# Editing a nanobody against an Hpt domain

An asparagine on one of the target's helices is the landmark of this site: in the starting model, it forms backbone hydrogen bonds with the binder's CDR3 loop. Around it lie leucines, phenylalanines and glycines, along with several charged residues. The target is an Hpt domain-containing protein from Roseobacteraceae, and the binder is a nanobody with three binding loops, CDR1 to CDR3. All structures and binding outcomes described here come from computation, and none has been measured.

Target sequence: MIDWNRVKILRTELGAENFADVVGLFLDEMETELPKLPHADTQSELVDLLHFLKGGALNLGFAEFSELCRDGETKATGHGPQDVNIRQIVASYHQSRACFVDGLDKIDTD

Starting binder: QVQLQESGGGLVQAGGSLRLSCAASGRIGYLFNLGWFRQAPGKEREFVAAIKSFVDSPYDADSVKGRFAISRDNAKNTVYLQMNSLKPEDTAVYYCAAIIYYDKPLDGENADYWGQGTQVTVSS

Modelled complex:
């Protein structure tokens, strides 16, 4: 669900003092965009939303959620927006976020 | 939705200076590594300079090293390209580009978003 090696690489590159701020910014921006998924009016809008969420997810190591966003982006582009399982994507985000937050304490003590 | 808007292009004499600006739309702009590419007529688009988000780690192409400087104003979600000692060979359309992947360097193969470009013309 979470690529903890990616999380550790991000923390190392940013340093401890910047890591929390950057994580908060990514979570905040993804949580701003995620509720827009059920209301995307056009194929282009849905593709752009999924592309953004995929990128944010990859930065925070949300491996499972990012794959769902990538698959959704591909389906919206090739087959149309009706083939994208929005509910699954939203549920995966919330599961990933909970796992990520719970796991952060462990990497801070290592 | 990320939009990149370039400004500051124009006509300048050789040896002169210009400063390009690229503004990324909304708060999400500061999550991106931002940079500049250029394309001269009949040539491939080439990397000029980029700067990583949050750590202010600039990097540039050898062809502009020492003459161009990239900087970033995170409060305005804006990156600047200061171009000094301009040569006719610097004449090109300059494009702003962005990548969401923080741990990847920005290059022409991995850019997620592109601006529409701004013309820089250096007269001899």
């Amino acid at each position: 669900m979470i690529d903890w090696n990616r999380v550790k690489i991000l923390r190392t590159e940013l340093g401890a003092e910047n890591f929390a701020d950057v994580v908060g910014l990514f979570l905040d921006e993804m949580e701003t965009e995620l509720p827009k998924l059920p209301h995307a009016d056009t194929q282009s809008e849905l593709v752009d939303l999924l592309h953004f969420l995929k990128g944010g997810a990859l930065n925070l190591g949300f491996a499972e959620f990012s794959e769902l966003c990538r698959d959704g982006e591909t389906k919206a582009t090739g087959h149309g927006p009706q083939d994208v399982n929005i509910r699954q994507i939203v549920a995966s985000y919330h599961q990933s976020r909970a796992c990520f937050v719970d796991g952060l304490d462990k990497i801070d003590t290592d | 939705q990320v939009q990149l808007q370039e400004s500051g292009g124009g006509l300048v004499q050789a040896g002169g200076s210009l400063r390009l600006s690229c503004a990324a739309s909304g708060r999400i702009g500061y999550l991106f590594n931002l940079g500049w590419f250029r394309q001269a007529p009949g040539k491939e688009r080439e990397f000029v300079a980029a700067i990583k988000s949050f750590v202010d780690s600039p990097y540039d192409a050898d062809s502009v090293k020492g003459r161009f400087a990239i900087s970033r104003d995170n409060a305005k979600n804006t990156v600047y390209l200061q171009m000094n000692s301009l040569k006719p060979e610097d004449t090109a359309v300059y494009y702003c580009a962005a990548i969401i992947y923080y741990d990847k360097p920005l290059d022409g193969e991995n850019a997620d978003y592109w601006g529409q470009g701004t013309q820089v013309t250096v007269s001899s």

Numbering is sequential along each chain and follows no antibody scheme. At the start, CDR1 lies against target Leu25, Phe26, Glu29 and Phe52, while CDR2 meets target Glu13, Val22 and Leu25. CDR3 stretches from target Arg6, past the landmark Asn59, to His51. Each variant edits the binder's running best, initially the starting design, and is compared with it.

## Variant 1

What happens with threonine in place of Tyr30 in CDR1?

Prediction: The calculation finds little difference, and the starting design stays. Tyrosine rests against target Leu25, which the shorter threonine only grazes. The ring's contribution therefore appears dispensable.

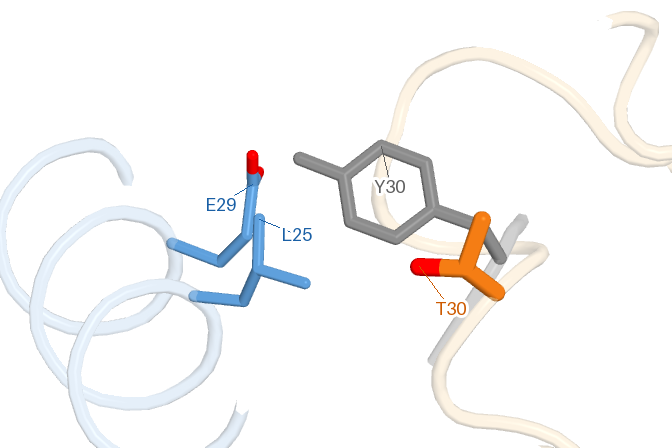
Threonine in place of Tyr30, with the old side chain gray, the new one orange, and target Leu25 and Glu29 blue. Throughout, dashed lines are the polar contacts of just the one model drawn; only those that persist from model to model count as bonds in the text.

## Variant 2

How does tyrosine in place of Phe32 in CDR1 fare?

Prediction: It is disfavored by the calculation. Phe32 has no consistent target contact at this stage, yet adding a hydroxyl leaves the binder's placement uncertain. The contacts do not explain why.

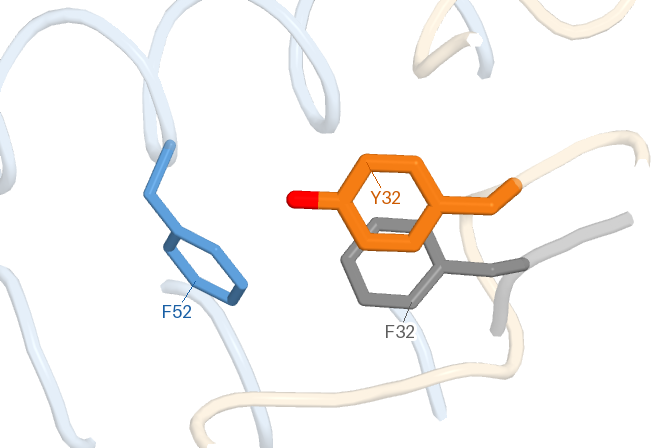
Tyrosine in place of Phe32, shown with target Phe52.

## Variant 3

What does proline in place of Asp103 do in CDR3?

Prediction: It is expected to hurt. Asp103 lies against target Arg6 and forms a salt bridge with it, whereas the variant cannot be placed reliably. Proline removes the charge and restricts the backbone, and either change could be responsible.

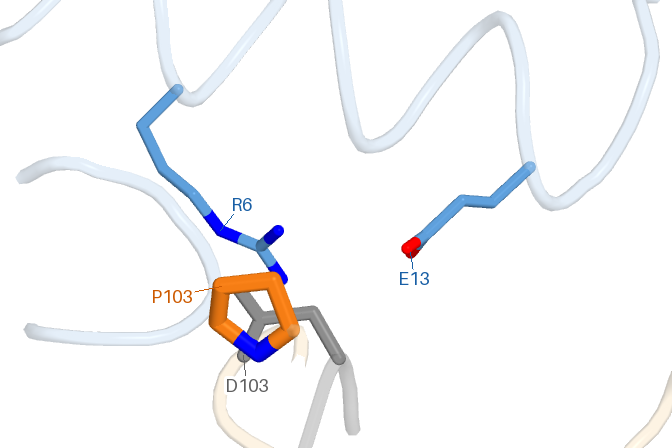
Proline in place of Asp103, with target Arg6 and Glu13.

## Variant 4

What about histidine in place of Tyr102 together with lysine in place of Asp103, both in CDR3?

Prediction: Predicted affinity is lower. Tyr102 had covered target Leu10, Glu13 and Leu14, and now no dependable complex emerges. Lysine may repel target Arg6, and histidine offers less nonpolar surface, but the effects cannot be separated.

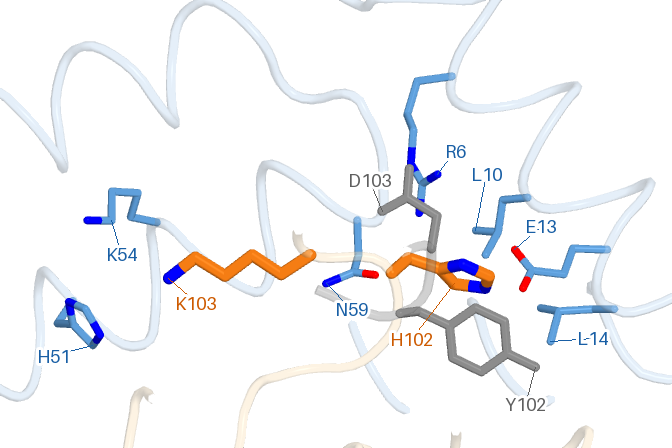
Histidine and lysine at binder positions 102 and 103, with target residues including Arg6, Leu10, Glu13 and Leu14.

## Variant 5

What follows from threonine in place of Tyr30, valine in place of Tyr101 and leucine in place of Tyr102?

Prediction: The combination is favored by the calculation and becomes the running best. In CDR3, Val101 keeps the contact with target Leu58 and adds target Gly55. Leu102 trades the tyrosine's partners for target Val22 and Phe26, preserving the backbone hydrogen bond to target Asn59. Thr30 makes no lasting contact.

Compact nonpolar side chains may fit this hydrophobic surface more closely. Since Thr30 alone changed little, the CDR3 pair is the likelier source of the gain, though neither edit is isolated.

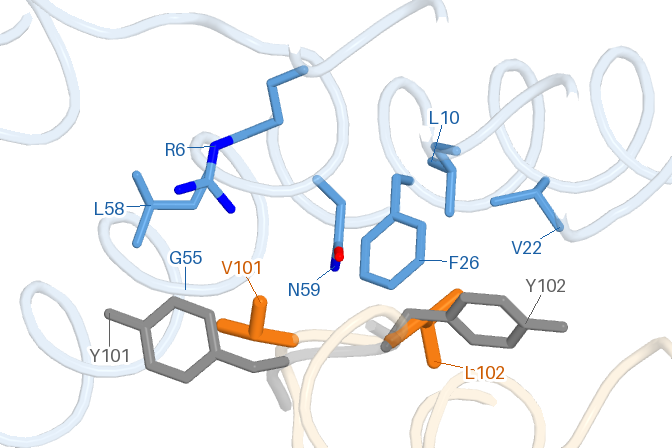
Valine and leucine at binder positions 101 and 102, with target residues including Val22, Phe26, Gly55, Leu58 and Asn59.

## Variant 6

How does CDR3 respond to leucine in place of Ile100, threonine in place of Val101 and glutamate in place of Asp103?

Prediction: This variant is inferior by the score. Leu100 retains isoleucine's contacts with target Phe52, Gly55 and Asn59, and Glu103 still pairs with target Arg6. The more polar Thr101 only brushes target Gly55 and Leu58, while binder Lys52 loses its salt bridge to target Glu13. No single edit can be blamed.

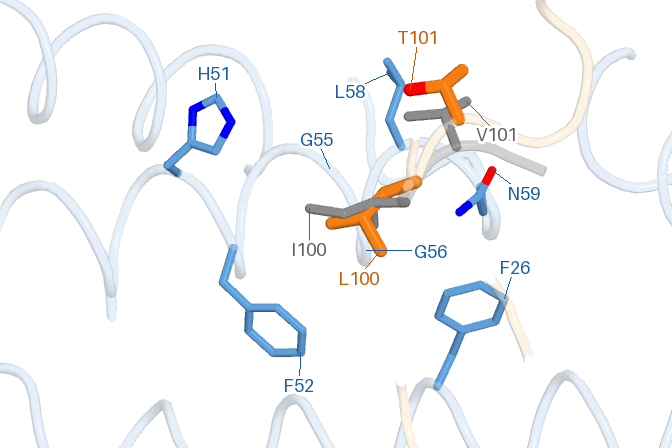
Leucine and threonine at binder positions 100 and 101, with target residues including Phe52, Gly55, Leu58 and Asn59.

## Variant 7

What comes of tyrosine in place of Val101 and arginine in place of Tyr113, both in CDR3?

Prediction: Predicted affinity is far lower. Val101 had sat against target Gly55 and Leu58, with Tyr113 skimming target His51 and Phe52; the new arrangement is uncertain. The starting design accommodated Tyr101, so the arginine or the altered loop around the tyrosine may contribute.

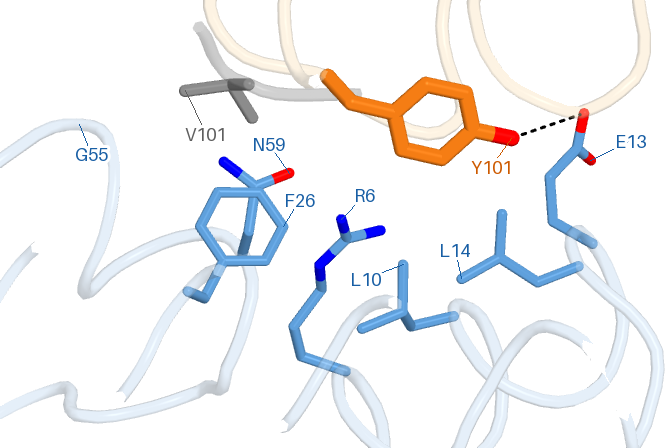
Tyrosine in place of Val101, with target residues including Phe26, Gly55 and Asn59.

## Variant 8

How do methionine in place of Phe54 in CDR2 and leucine in place of Tyr113 fare?

Prediction: Together they are expected to hurt. Phe54 contacts target Val22 and Leu25 and makes a backbone hydrogen bond to target Asn18, whereas methionine meets target Leu14 instead. Leu113 has no stable partner, and salt bridges to target Glu13 and Glu29 disappear. Losing the aromatic packing is one plausible cause.

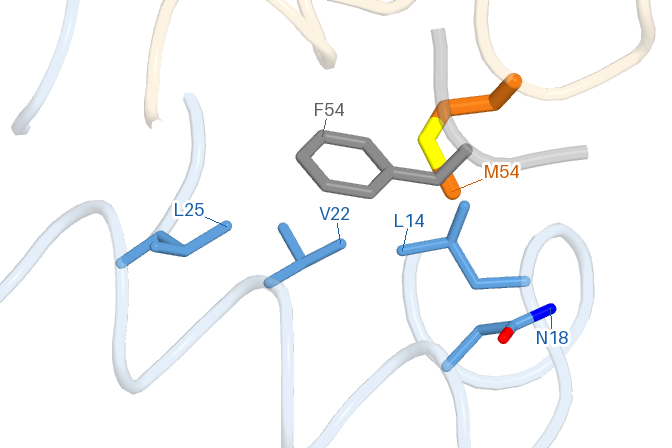
Methionine in place of Phe54, with target Leu14, Asn18, Val22 and Leu25.

## Variant 9

What is the effect of glutamate in place of Leu102?

Prediction: It is strongly disfavored by the calculation. Leucine nestles against target Val22 and Phe26, and with glutamate the binder finds no convincing position. Burying a charge among those nonpolar side chains is probably costly.

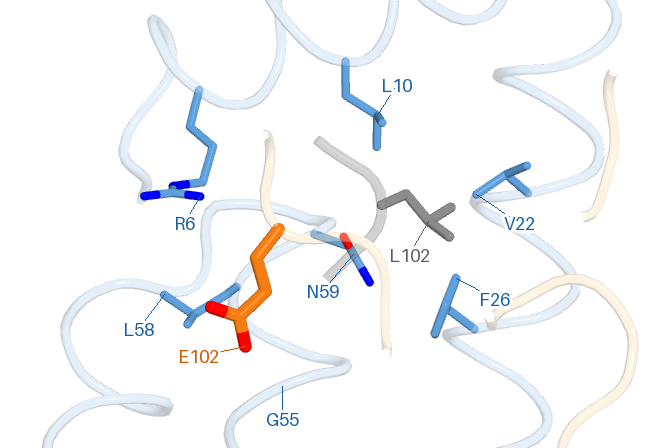
Glutamate in place of Leu102, overlaid on the earlier design's pose, with target residues including Val22, Phe26 and Asn59.

## Variant 10

What about histidine in place of Ile28 in CDR1, with asparagine in place of Leu102?

Prediction: The pair is far inferior by the score. Ile28 had leaned on target Glu29, and Leu102 on target Val22 and Phe26. The new complex is too uncertain to read. Both edits add polarity, which may spoil that packing, but their shares are unknown.

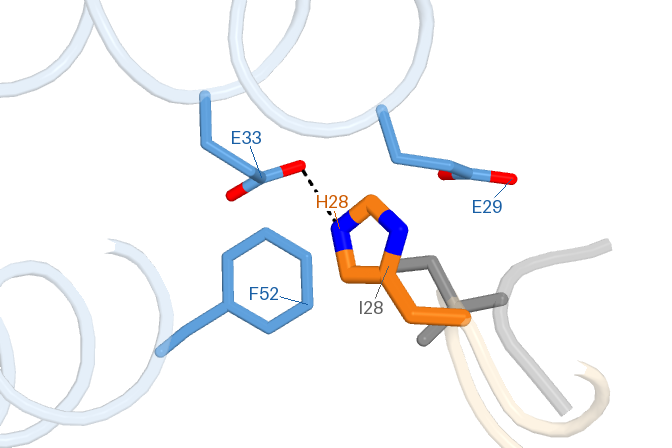
Histidine in place of Ile28, with target Glu29, Glu33 and Phe52.

## Variant 11

What does threonine in place of Ser53 do in CDR2?

Prediction: It is expected to help, and it joins the running best. Neither residue keeps a target contact, although binder Arg27 gains packing against target Glu29. The added methyl group might steady the loop, but the contacts offer no direct explanation.

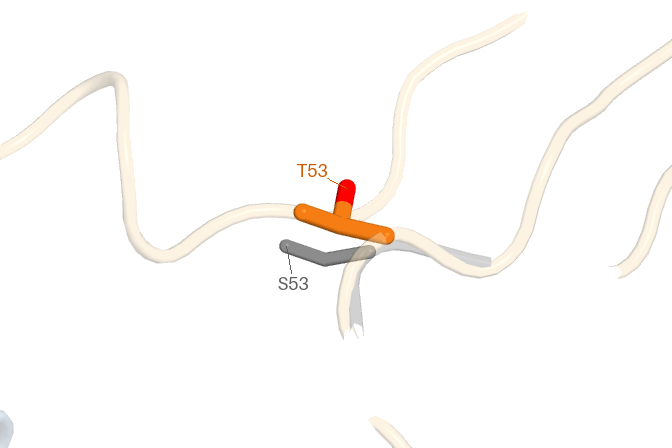
Threonine in place of Ser53, with no target residue near enough to draw.

## Variant 12

How does leucine in place of Ile100 fare on its own?

Prediction: Predicted affinity is much lower. Leucine keeps the contacts with target Phe52, Gly55 and Asn59 and even adds target Gly56. Elsewhere, binder Phe32 parts from target Phe52, and binder Phe54 loses its hydrogen bond to target Asn18. Moving the side chain's branch point may shift how the other loops sit.

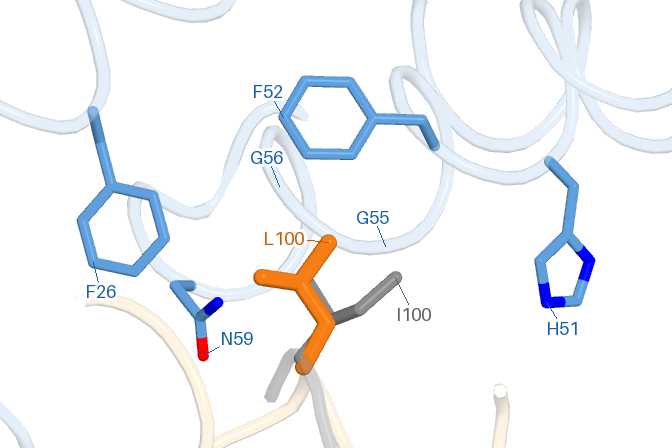
Leucine in place of Ile100, with target residues including Phe52, Gly55, Gly56 and Asn59.

## Variant 13

What happens with phenylalanine in place of both Leu31 in CDR1 and Leu102 in CDR3?

Prediction: The calculation heavily disfavors this variant. Phe102 adds packing against target Leu14 and Asn59, but Phe31 lacks leucine's contact with target Phe52. Binder Arg27 loses its salt bridge to target Glu29, and the Phe32 and Phe54 contacts lost in variant 12 vanish again. The larger rings may crowd the interface.

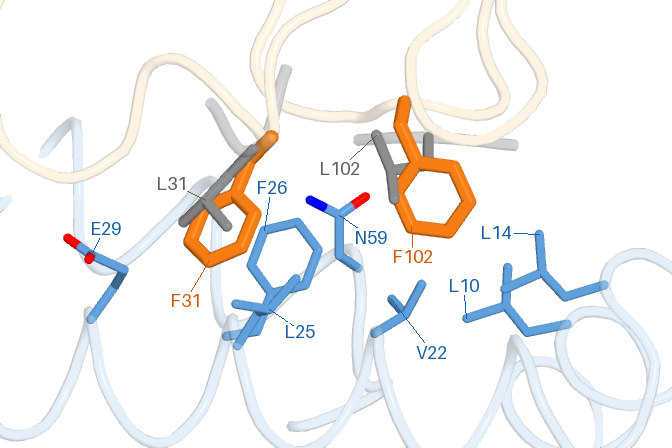
Phenylalanines at binder positions 31 and 102, with target residues including Leu10, Leu14, Leu25, Phe26 and Glu29.

## Variant 14

What does serine in place of Ile100 bring?

Prediction: It is expected to hurt greatly. Isoleucine covers target Phe52 and Gly55, while the serine variant yields no trustworthy arrangement. A small polar side chain probably cannot supply the shape and nonpolar surface that fit here.

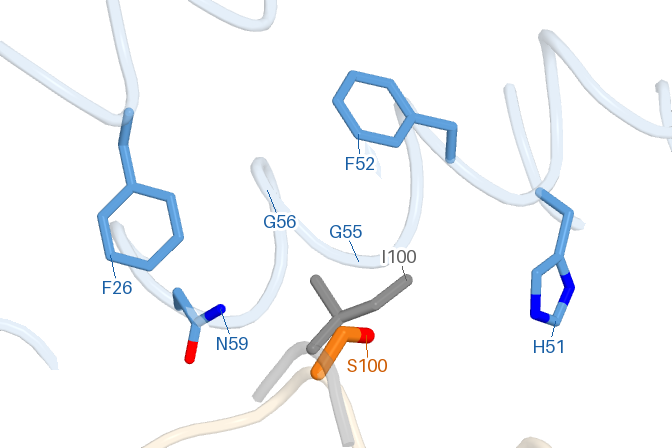
Serine in place of Ile100, with target residues including Phe52, Gly55 and Asn59.

## Variant 15

How do arginine in place of Lys52 in CDR2 and arginine in place of Asp103 fare?

Prediction: They are far inferior by the score. Lys52 had paired with target Glu13, and Asp103 with target Arg6; the binder's position is now unresolved. The first edit preserves charge and the second reverses it, making repulsion from target Arg6 a plausible but unproven cause.

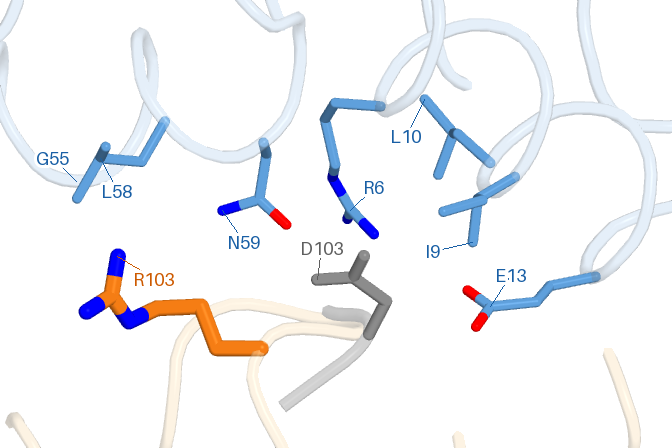
Arginine in place of Asp103, with target residues including Arg6, Ile9 and Glu13.

## Variant 16

What follows from lysine in place of Ser57 in CDR2 and threonine in place of Asp107 in CDR3?

Prediction: Predicted affinity is higher, and both edits enter the running best. Neither position holds a target contact before or after, and binder Arg27 loses its packing against target Glu29, so contacts do not explain the gain. Both edits shift the binder's charge in the positive direction, which might suit this acidic target.

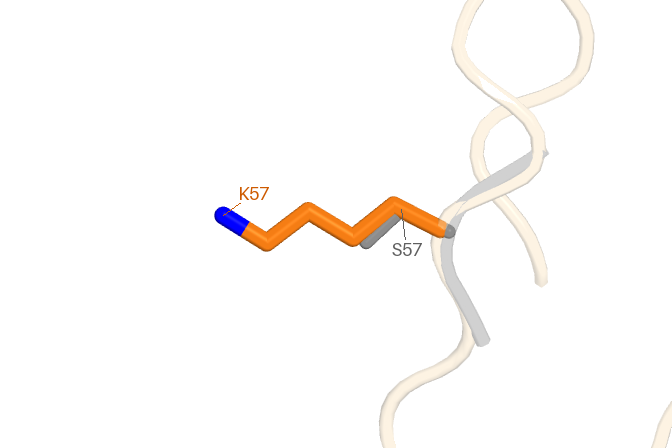
Lysine in place of Ser57, with no target residue close enough to show.

## Variant 17

What about lysine in place of Gly29 in CDR1, with leucine in place of Ile100?

Prediction: This pair is strongly disfavored by the calculation. Position 29 stays without a regular partner, and Leu100 keeps isoleucine's contacts. Binder Arg27 gains target Glu33 and Leu49, but binder Val101 leaves target Gly55. The Phe32 and Phe54 losses of variant 12 recur, casting suspicion on the leucine.

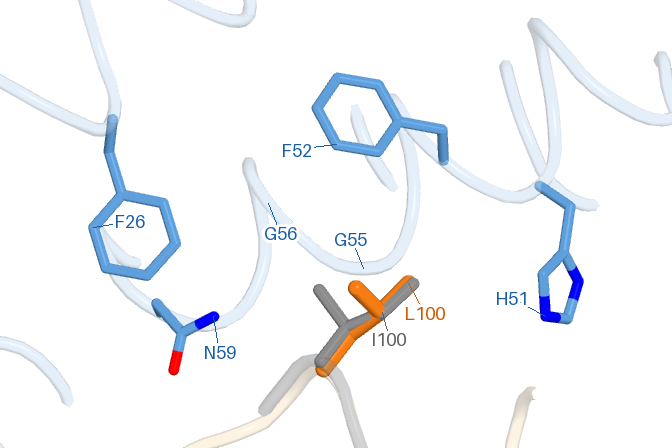
Leucine in place of Ile100, with target residues including Phe26, Phe52, Gly55 and Asn59.

## Variant 18

What results from tyrosine in place of Phe32, isoleucine in place of Phe54 and, in CDR3, serine in place of Asp112?

Prediction: Predicted affinity is far lower. Tyr32 hardly reaches target Phe52, against which phenylalanine had rested. Ile54 exchanges packing on target Val22 and Leu25 for target Leu14 and Asn18. Asp112 had both packed against and hydrogen-bonded to target His51, whereas Ser112 offers only a backbone hydrogen bond. These losses may add up, despite new contacts from binder Gln1 and Arg27.

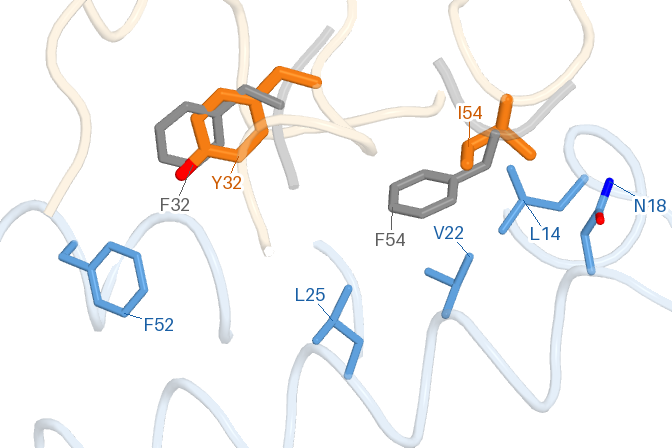
Tyrosine and isoleucine at binder positions 32 and 54, with target Leu14, Asn18, Val22, Leu25 and Phe52.

## The overall best

Variant 16 is the overall best, with predicted affinity far above the start. It carries Thr30, Val101 and Leu102 from variant 5, Thr53 from variant 11, and its own Lys57 and Thr107. Its interface is modelled with confidence.

Final binder: QVQLQESGGGLVQAGGSLRLSCAASGRIGTLFNLGWFRQAPGKEREFVAAIKTFVDKPYDADSVKGRFAISRDNAKNTVYLQMNSLKPEDTAVYYCAAIIVLDKPLTGENADYWGQGTQVTVSS

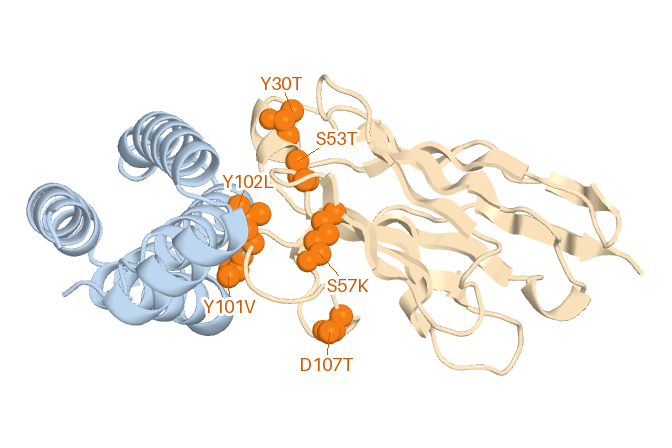
The whole final complex, with the target pale blue, the binder pale orange, and side chains that differ from the start as orange spheres.

## What this target wants from a binder

The predictions favor a compact, nonpolar CDR3 core. Binder Ile100 sits on target Phe52 and Gly55, binder Val101 on target Gly55 and Leu58, and binder Leu102 on target Phe26, with backbone hydrogen bonds tying this stretch to target Asn59. In CDR1, the hydrophobic Ile28, Leu31 and Phe32 extend the patch, and in CDR2 the aromatic Phe54 covers target Val22 and Leu25.

Around that core, the favored designs keep complementary polar pairs: binder Arg27 with target Glu29, binder Lys52 with target Glu13, binder Asp103 with target Arg6, and binder Asp112 with target His51. Positions without direct contacts also deserve attention, since Thr53 and the combination of Lys57 and Thr107 are expected to help.

The predictions argue against leucine or serine at binder position 100, glutamate at 102, proline at 103 and tyrosine at 32. Less directly, combined edits caution against a positive charge at 103, paired phenylalanines at 31 and 102, and removing the ring at 54. An added local contact is no assurance of higher predicted affinity, especially when other loops lose theirs.